# An antibody Fv against MsrA

The target was peptide methionine sulfoxide reductase MsrA, from the DPANN group: MKATFGAGCFWHVQESFDKLEGVKSTEVGYMGGHKKEPSYKEVCRGETGHTEVCQVEYDPKKVSYNELLDIFWNIHDPFYKAKTQYRSVIFYHSPKQKELAEKALKGLEKKHKRKPATDIEKAATFWKAEDYHQKYYKKGFLRKVCRM

The starting Fv had these heavy (HC) and light (LC) chains, each numbered sequentially: VH: DVQLQESGPSLVKPSQTLSLTCSVTGDSTIFIRFSWIRKFPGNRLEYMGYVMVDGGALYNPSLKSRISITRDTSKNQYYLDLNSVTTEDTATYYCANIYNNYWGQGTLVTVSA VL: DIVLTQSPATLSVTPGNSVSLSCRASQSIGRALHWYQQKSHESPRLLIKYASQRASGIPSRFSGSGSGTDFTLSINSVETEDFGMYFCQQSLEMDYTFGGGTKLEIK

Backbone model:
């Protein structure tokens, strides 16, 4: 099954999901904008409407969507309204994922008495990011940090 | 190579405010939340709450009327204020980024007359 | 509030034997359950994350299992350095809590 999240810089987001048991694979890319086949540089300029996302292929018998959501909430600040490239967003792939995401968002708002900045949107075309972005922190590069 | 270090008084009188500082050094840009945890003399751990880098905080309900967790991002420092302390607040206090598994060394605070 | 109940409160064991520690959550937390060891005068040491995943550098004699409300930390062939306190911690929706702890001591 697929799940897609934007939670800031997709390098860190991919690393966080890639280590979880029950996750078969992860890819980073762009979603939610209007420009077809966007490049990283085009997304950084902020005119494509795209958000950096991690798309997760998971085995629902080994990890639930709610468990993926718990990681999502723990790897970024869902109350910070970031620019479109780095926004908090859940792209749902089914009505059940939408229902679970909405329930979790309401619970978070109630606990913190603050409205999260997280958007919940229907999954759109996933534009795979350039190969050098994939599993960036596992490629032996010096550990750079994304600026958000 | 990120380090967290607690600092503040080791002795506080009852009814006073306990104030601690967590100083963070190294590259902590992926640290979104900074938490305070305390360990009582009987070895029980209590999660006290956190502050996010944006300043939003969440507190343990048992402490909510007495606790404030704040930050100064320009100094990369995170603060705990616990009001109206009693001897039951004697504990070792830790600051942490729990998700990334970074903990300070802890600081013992004794509350006594 | 999610309450984590650990049992037993104290567990006495002869080195070389195996033990299991229990953590029960007051509501389902999926696999958002983590295990820590704490020795005297030390900060908590993460052992197991997400119910079953050993943290970096943790010996293979430590293992975790469970989901939902019932979780187990297993230590195969306990070594003398394993004595100390063990805590479970839940991370559901950033609303963390710790269990009351289990003291592992030499028999």
């Amino acid at each position: 099954m697929k799940a897609t999240f934007g939670a800031g810089c997709f390098w860190h987001v991919q690393e966080s999901f890639d280590k979880l048991e029950g996750v078969k694979s992860t890819e980073v890319g762009y979603m939610g904008g209007h420009k077809k086949e966007p490049s990283y540089k085009e997304v950084c300029r902020g005119e494509t409407g795209h958000t950096e996302v991690c798309q997760v292929e998971y085995d629902p018998k080994k990890v639930s969507y709610n468990e993926l959501l718990d990681i999502f909430w723990n790897i970024h600040d869902p109350f910070y309204k970031a620019k479109t490239q780095y926004r908090s967003v859940i792209f749902y792939h089914s009505p059940k994922q939408k229902e679970l995401a909405e329930k979790a968002l309401k619970g978070l708002e109630k606990k913190h008495k603050r409205k999260p900045a997280t958007d919940i949107e229907k999954a759109a075309t996933f534009w795979k990011a350039e190969d050098y972005h994939q599993k960036y922190y596992k490629k032996g590069f010096l550990r750079k940090v994304c600026r958000m | 190579d990120v380090q967290l270090q607690e600092s503040g008084p080791s002795l506080v009188k009852p009814s006073q405010t306990l104030s601690l500082t967590c100083s963070v050094t190294g590259d902590s840009t992926i640290f979104i939340r900074f938490s305070w945890i305390r360990k009582f003399p009987g070895n029980r751990l209590e999660y006290m709450g956190y502050v996010m880098v944006d300043g939003g905080a969440l507190y343990n309900p048992s402490l909510k009327s007495r606790i404030s967790i704040t930050r100064d991002t320009s100094k990369n420092q995170y603060y705990l204020d616990l009001n109206s302390v009693t001897t039951e607040d004697t504990a070792t206090y830790y600051c942490a980024n729990i998700y990334n598994n970074y903990w300070g060394q802890g600081t013992l605070v004794t509350v006594s007359a | 509030d999610i309450v984590l109940t650990q049992s037993p409160a104290t567990l006495s064991v002869t080195p070389g034997n195996s033990v299991s520690l229990s953590c029960r959550a007051s509501q389902s937390i999926g696999r958002a359950l983590h295990w820590y060891q704490q020795k005297s005068h030390e900060s908590p040491r993460l052992l197991i994350k997400y119910a079953s995943q050993r943290a970096s550098g943790i010996p293979s004699r430590f293992s975790g299992s469970g989901s939902g409300t019932d979780f187990t930390l297993s230590i195969n062939s306990v070594e003398t350095e394993d004595f100390g306190m063990y805590f479970c911690q839940q991370s559901l929706e950033m609303d963390y809590t710790f269990g009351g702890g289990t003291k592992l001591e030499i028999k």

Every structure and binding effect here was a prediction model's guess, presumably sensible but never measured.

## The hydrophobic middle and its flanks

We begin with HC Asp27Glu and HC Tyr99Met, which together ranked far worse than the start. Tyr99, in CDR-H3, had rested against target Asn74 and Ile75, while Asp27 only grazed target Val145. No reliable pose emerged, so the lost ring was only the likelier suspect.

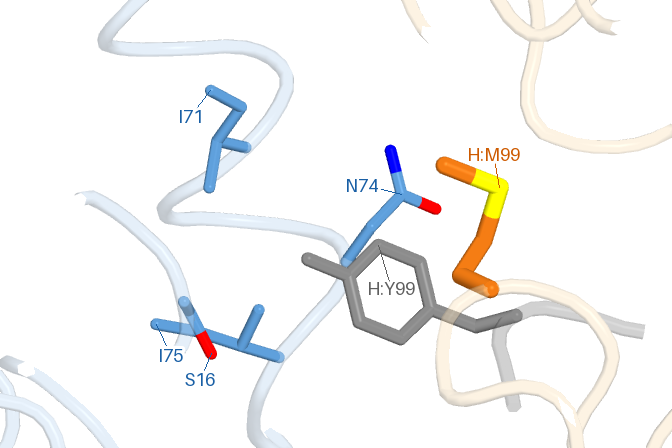
HC Tyr99Met beside target Ser16, Ile71, Asn74 and Ile75, with the old side chain gray, the new one orange and the target blue. Throughout, dashed lines are the polar contacts of just the one model drawn; a bond that most other predictions lack is treated as absent in the text.

Round two paired HC Tyr99Arg with LC Arg54Leu, and predicted binding was far weaker. Again the Fv could not be placed with confidence. LC Arg54 had no lasting contact to lose, which pointed back to the tyrosine.

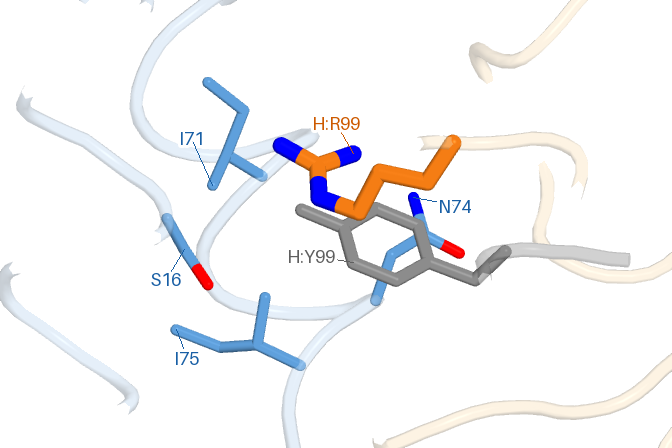
HC Tyr99Arg near target Ile71, Asn74 and Ile75.

Next came HC Met52Leu, LC Arg31Ser and LC Met94Leu, with a strongly negative predicted effect. In the parent, meaning the best design so far, Met52 lay against target Asp77 and Phe79, Arg31 formed a salt bridge with target Glu67, and Met94 nestled among target Trp73, Pro78 and Leu108. With no trustworthy new pose, the blame could not be divided.

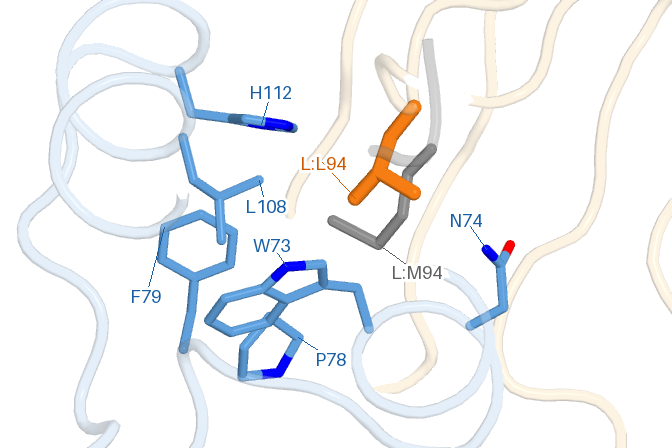
LC Met94Leu among target Trp73, Pro78 and Leu108.

HC Asp54Ser with LC Leu92Phe ranked worse. Serine replaced a likely repulsion from target Asp77 with a hydrogen bond, but surrendered the salt bridge to target Arg114. Phenylalanine lost leucine's faint touch on target Asp70 and Lys111. Either substitution might have been costly.

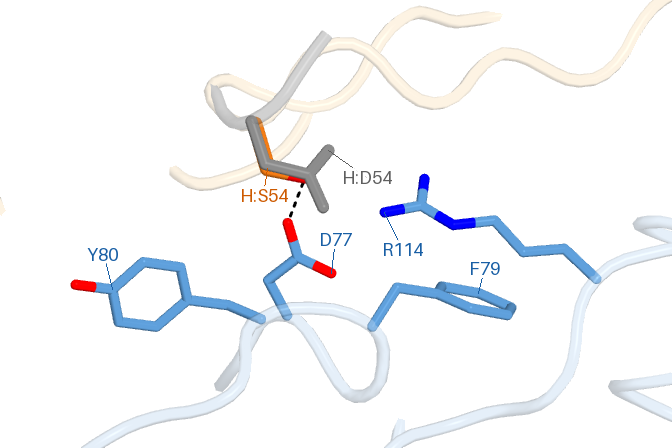
HC Asp54Ser near target Asp77 and Arg114.

Round five combined HC Asn100Phe with LC Arg31Ser and LC Met94Leu, and ranked far worse. There was no dependable pose, and Asn100 had held no stable contact. The LC pair had now appeared in two large setbacks, suggesting that the salt bridge, methionine's flexible reach, or both mattered.

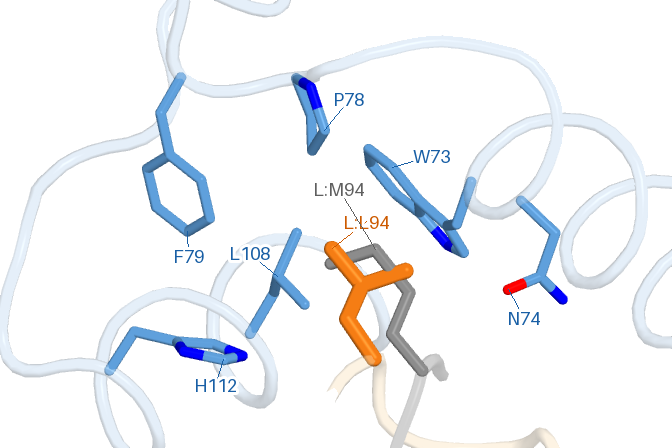
LC Met94Leu with target Trp73, Asn74, Pro78 and Leu108.

## The rims near target His12 and Lys111

With HC Thr29Arg and HC Ile30Phe, predicted binding was stronger, and this design became the parent. Arginine, like threonine, merely brushed target Val145. Phenylalanine kept isoleucine's contact with target His12 and also reached Tyr137 and Val145. The broader ring plausibly covered more surface, though neither substitution was tested alone.

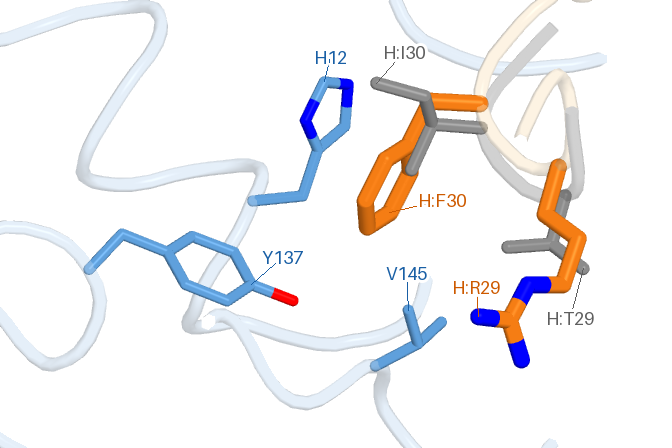
HC Ile30Phe and Thr29Arg beside target His12, Tyr137 and Val145.

Round seven brought HC Asp54Gln, LC Gln53Arg and LC Glu93Leu. The predicted effect was positive, and all three were carried forward. Leu93 gave up a salt bridge to target Lys111 but settled along Ala104, Gly107, Leu108 and Lys111, a helix face whose small and greasy residues probably suited it. Gln54 leaned on target Tyr80, shedding both the repulsion from Asp77 and the bridge to Arg114. Arg53 exchanged a hydrogen bond to the target Lys19 backbone for contact with Leu20. The credit belonged to the set.

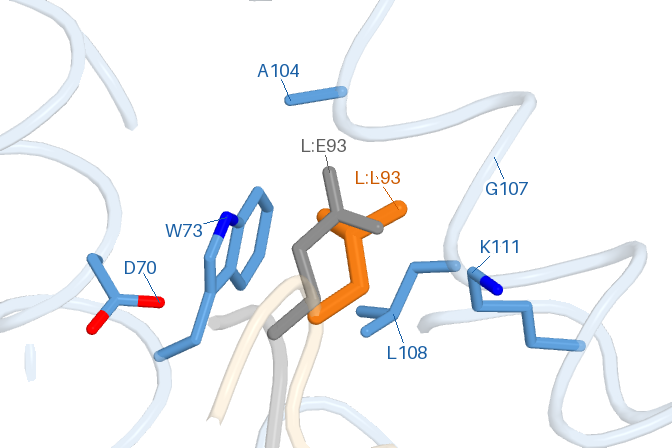
LC Glu93Leu facing target Ala104, Gly107, Leu108 and Lys111.

HC Leu58Ser alone left the ranking about unchanged and was not kept. Nonpolar contact with target His112 became a hydrogen bond, while LC Leu93 slipped off target Lys111, apparently an even trade.

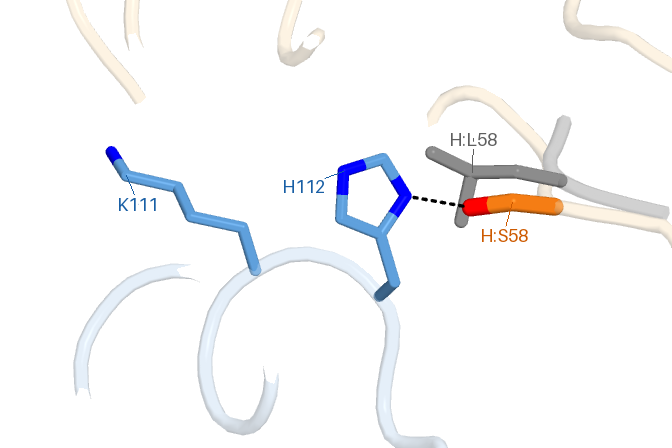
HC Leu58Ser near target Lys111 and His112.

## The acidic helix and the His112 edge

Round nine, LC Ala32Phe, ranked better and supplied the new parent. Alanine had scarcely reached target Asp70, whereas the ring lay across Asn66, Glu67 and Asp70. Even an acidic helix offers carbon surface for a ring to cover. That coverage, perhaps helped by a new hydrogen bond from HC Arg29 to the target Arg143 backbone, seemed to outweigh LC Arg31 losing its salt bridge.

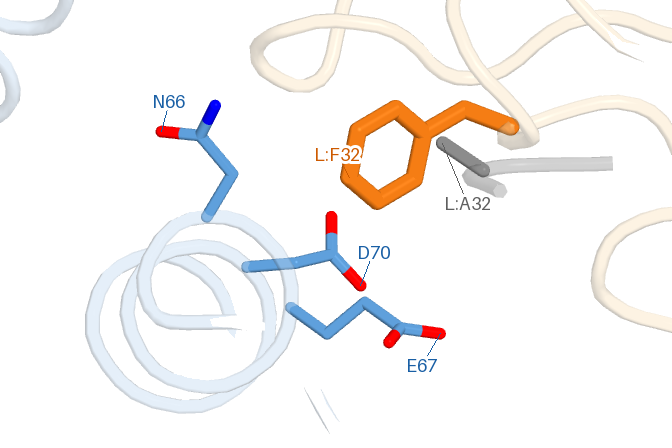
LC Ala32Phe beside target Asn66, Glu67 and Asp70.

After HC Phe30Asp and HC Gly56Tyr, predicted binding was weaker. Aspartate lost target Tyr137 and put a negative charge near target Glu15. Tyr56 met target Phe79, His112 and Arg114 and hydrogen-bonded to the histidine, but HC Tyr50 lost its own hold there, so the new contacts partly just replaced old ones.

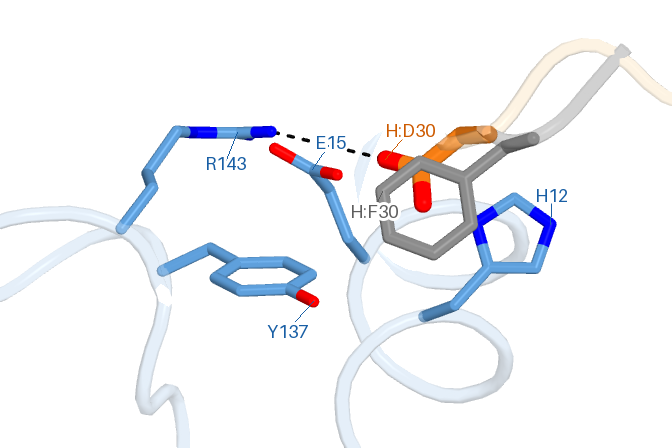
HC Phe30Asp near target His12, Glu15 and Tyr137.

HC Tyr50Asn with LC Phe32Lys had a large negative predicted effect. The shorter asparagine no longer reached target His112. Lysine, despite its acidic neighbors, formed no salt bridge and touched only target Asp70. Losing either ring could have hurt.

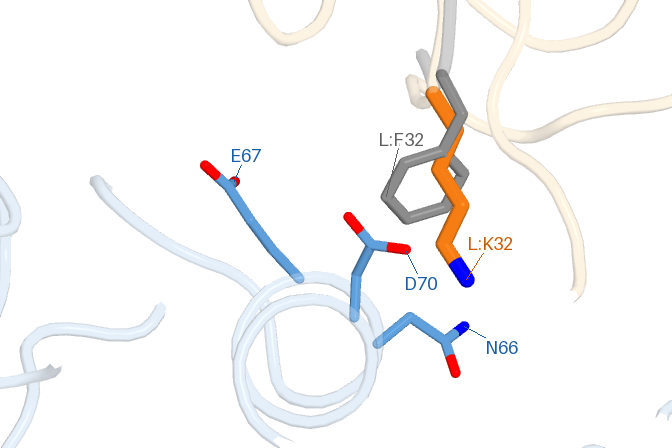
LC Phe32Lys beside target Asn66, Glu67 and Asp70.

## Around target Asn74

Round twelve, HC Tyr99Ser with LC Met94His, ranked far worse. Serine let go of target Asn74. Histidine hydrogen-bonded to target Asn74 and the Trp73 backbone but abandoned Pro78 and Leu108, and the Fv moved. Polar bonds apparently could not replace the lost nonpolar fit.

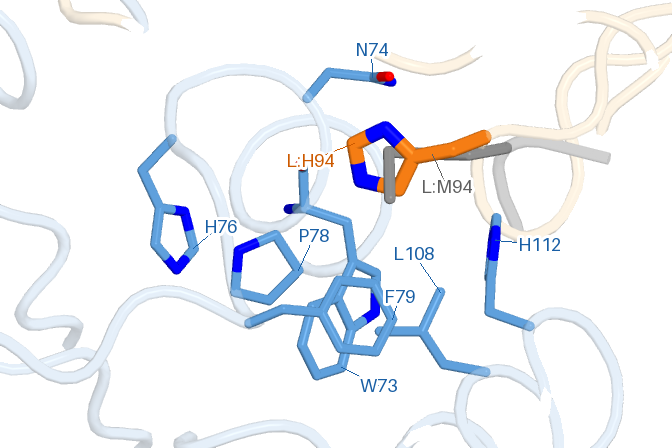
LC Met94His among target Trp73, Asn74, Pro78 and Leu108.

Then came HC Phe30Tyr, HC Tyr99Pro and LC Phe32Trp, and predicted binding was much weaker. In an altered pose, Tyr30 met target Glu15 and Lys19 instead of His12 and Tyr137, while Trp32 kept its predecessor's partners. Proline hardly reached target Asn74 and may also have distorted CDR-H3.

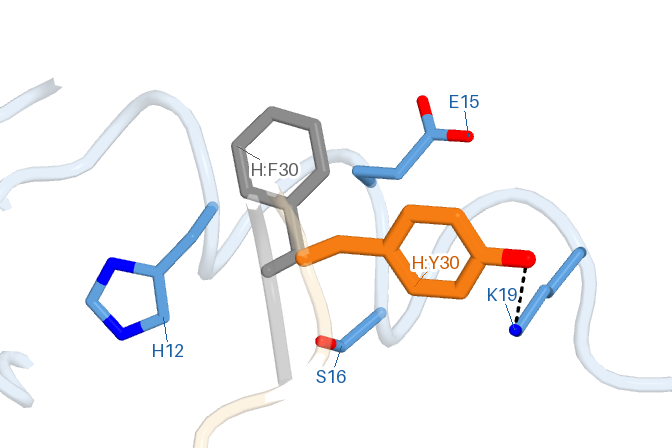
HC Phe30Tyr near target His12, Glu15 and Lys19, with the old binder laid onto the new pose.

## The loops around target Arg143 and Pro78

The predicted effect of HC Asp27Gly was roughly neutral, and the parent stayed. Aspartate had only skimmed target Arg143, and glycine touched nothing consistently. HC Arg29 lost its hydrogen bond there while LC Tyr96 gained one to target Asn74, perhaps balancing out.

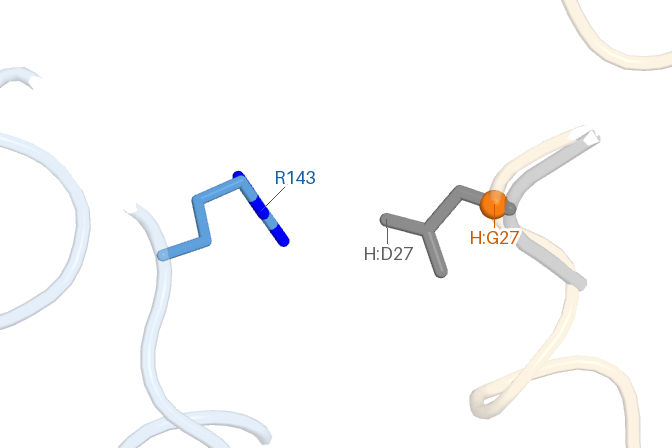
HC Asp27Gly near target Arg143.

Round fifteen joined HC Ile32Leu, HC Gly56Arg and LC Phe32Asn, and ranked far worse. Leucine lost target Asp77, and arginine pressed a like charge against target Arg114. Asparagine hydrogen-bonded to target Asp70 but uncovered Asn66 and Glu67. The Fv also repositioned, with repulsion and the missing ring both plausible causes.

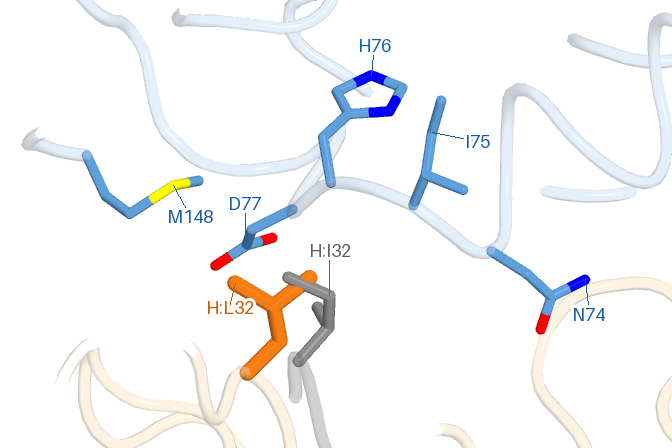
HC Ile32Leu beside target Ile75, His76 and Asp77.

HC Ile32Tyr, HC Leu58Ala and LC Asp95Tyr ranked about level with the parent and were not retained. Tyr32 kept target Ile75 and His76 but not Asp77, Ala58 nearly left target His112, and Tyr95 lay against target Lys111 without the former salt bridge. Unless hidden gains offset them, those lost contacts seemed dispensable.

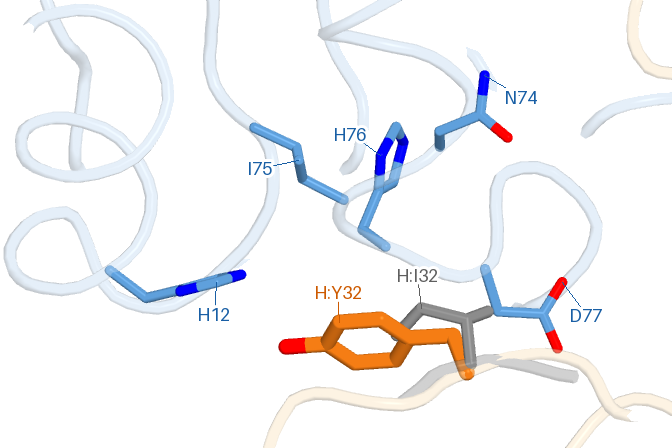
HC Ile32Tyr beside target Ile75, His76 and Asp77.

With LC Met94Tyr alone, predicted binding was weaker. Tyrosine kept target Trp73 and Leu108, adding His112 and a hydrogen bond to the Trp73 backbone. However, it lost target Asn74 and Pro78, and LC Leu93 came off target Lys111. A rigid ring probably fitted this hollow less well than a pliable methionine.

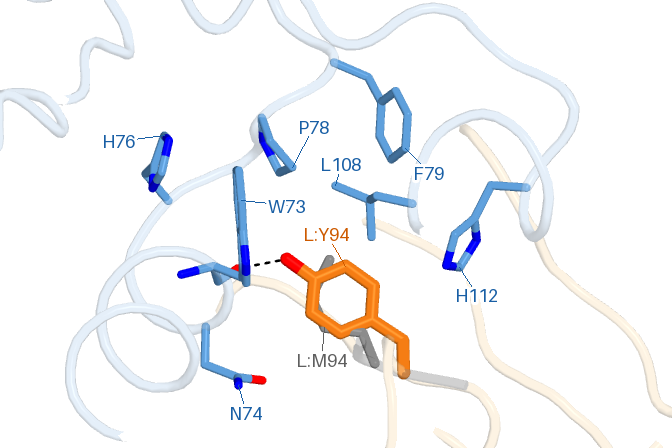
LC Met94Tyr among target Trp73, Pro78, Leu108 and His112.

## The whole interface

The best design came from round nine and ranked far better than the start, with a confidently predicted interface. It carried HC Thr29Arg, Ile30Phe and Asp54Gln, plus LC Ala32Phe, Gln53Arg and Glu93Leu.

Its sequence was: VH: DVQLQESGPSLVKPSQTLSLTCSVTGDSRFFIRFSWIRKFPGNRLEYMGYVMVQGGALYNPSLKSRISITRDTSKNQYYLDLNSVTTEDTATYYCANIYNNYWGQGTLVTVSA VL: DIVLTQSPATLSVTPGNSVSLSCRASQSIGRFLHWYQQKSHESPRLLIKYASRRASGIPSRFSGSGSGTDFTLSINSVETEDFGMYFCQQSLLMDYTFGGGTKLEIK

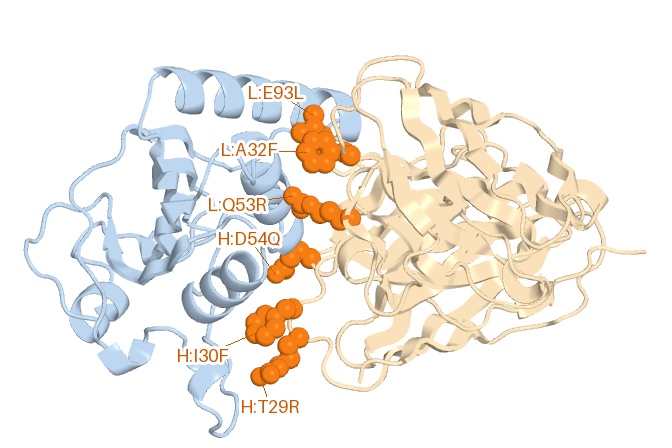
The final complex, with the target pale blue, the binder pale orange and side chains that differ from the start as orange spheres.

So what did this target want? The predictions favored well-fitted nonpolar side chains. The cleanest evidence supported phenylalanine at LC 32, across target Asn66, Glu67 and Asp70, and flexible methionine at LC 94, among target Trp73, Pro78 and Leu108.

Combined substitutions suggested, less firmly, aromatic rings at HC 99 against target Asn74, HC 30 against target His12 and Tyr137, and HC 50 against target His112. They also favored, as a set, leucine at LC 93 on the target helix, neutral glutamine at HC 54, and arginine at LC 53, which ended in a salt bridge with target Glu67. HC 27 and HC 58 were tolerant.

The predictions disfavored designs that placed like charges beside target Glu15 or Arg114, or traded those rings or LC Met94 for polar side chains, even when new hydrogen bonds formed.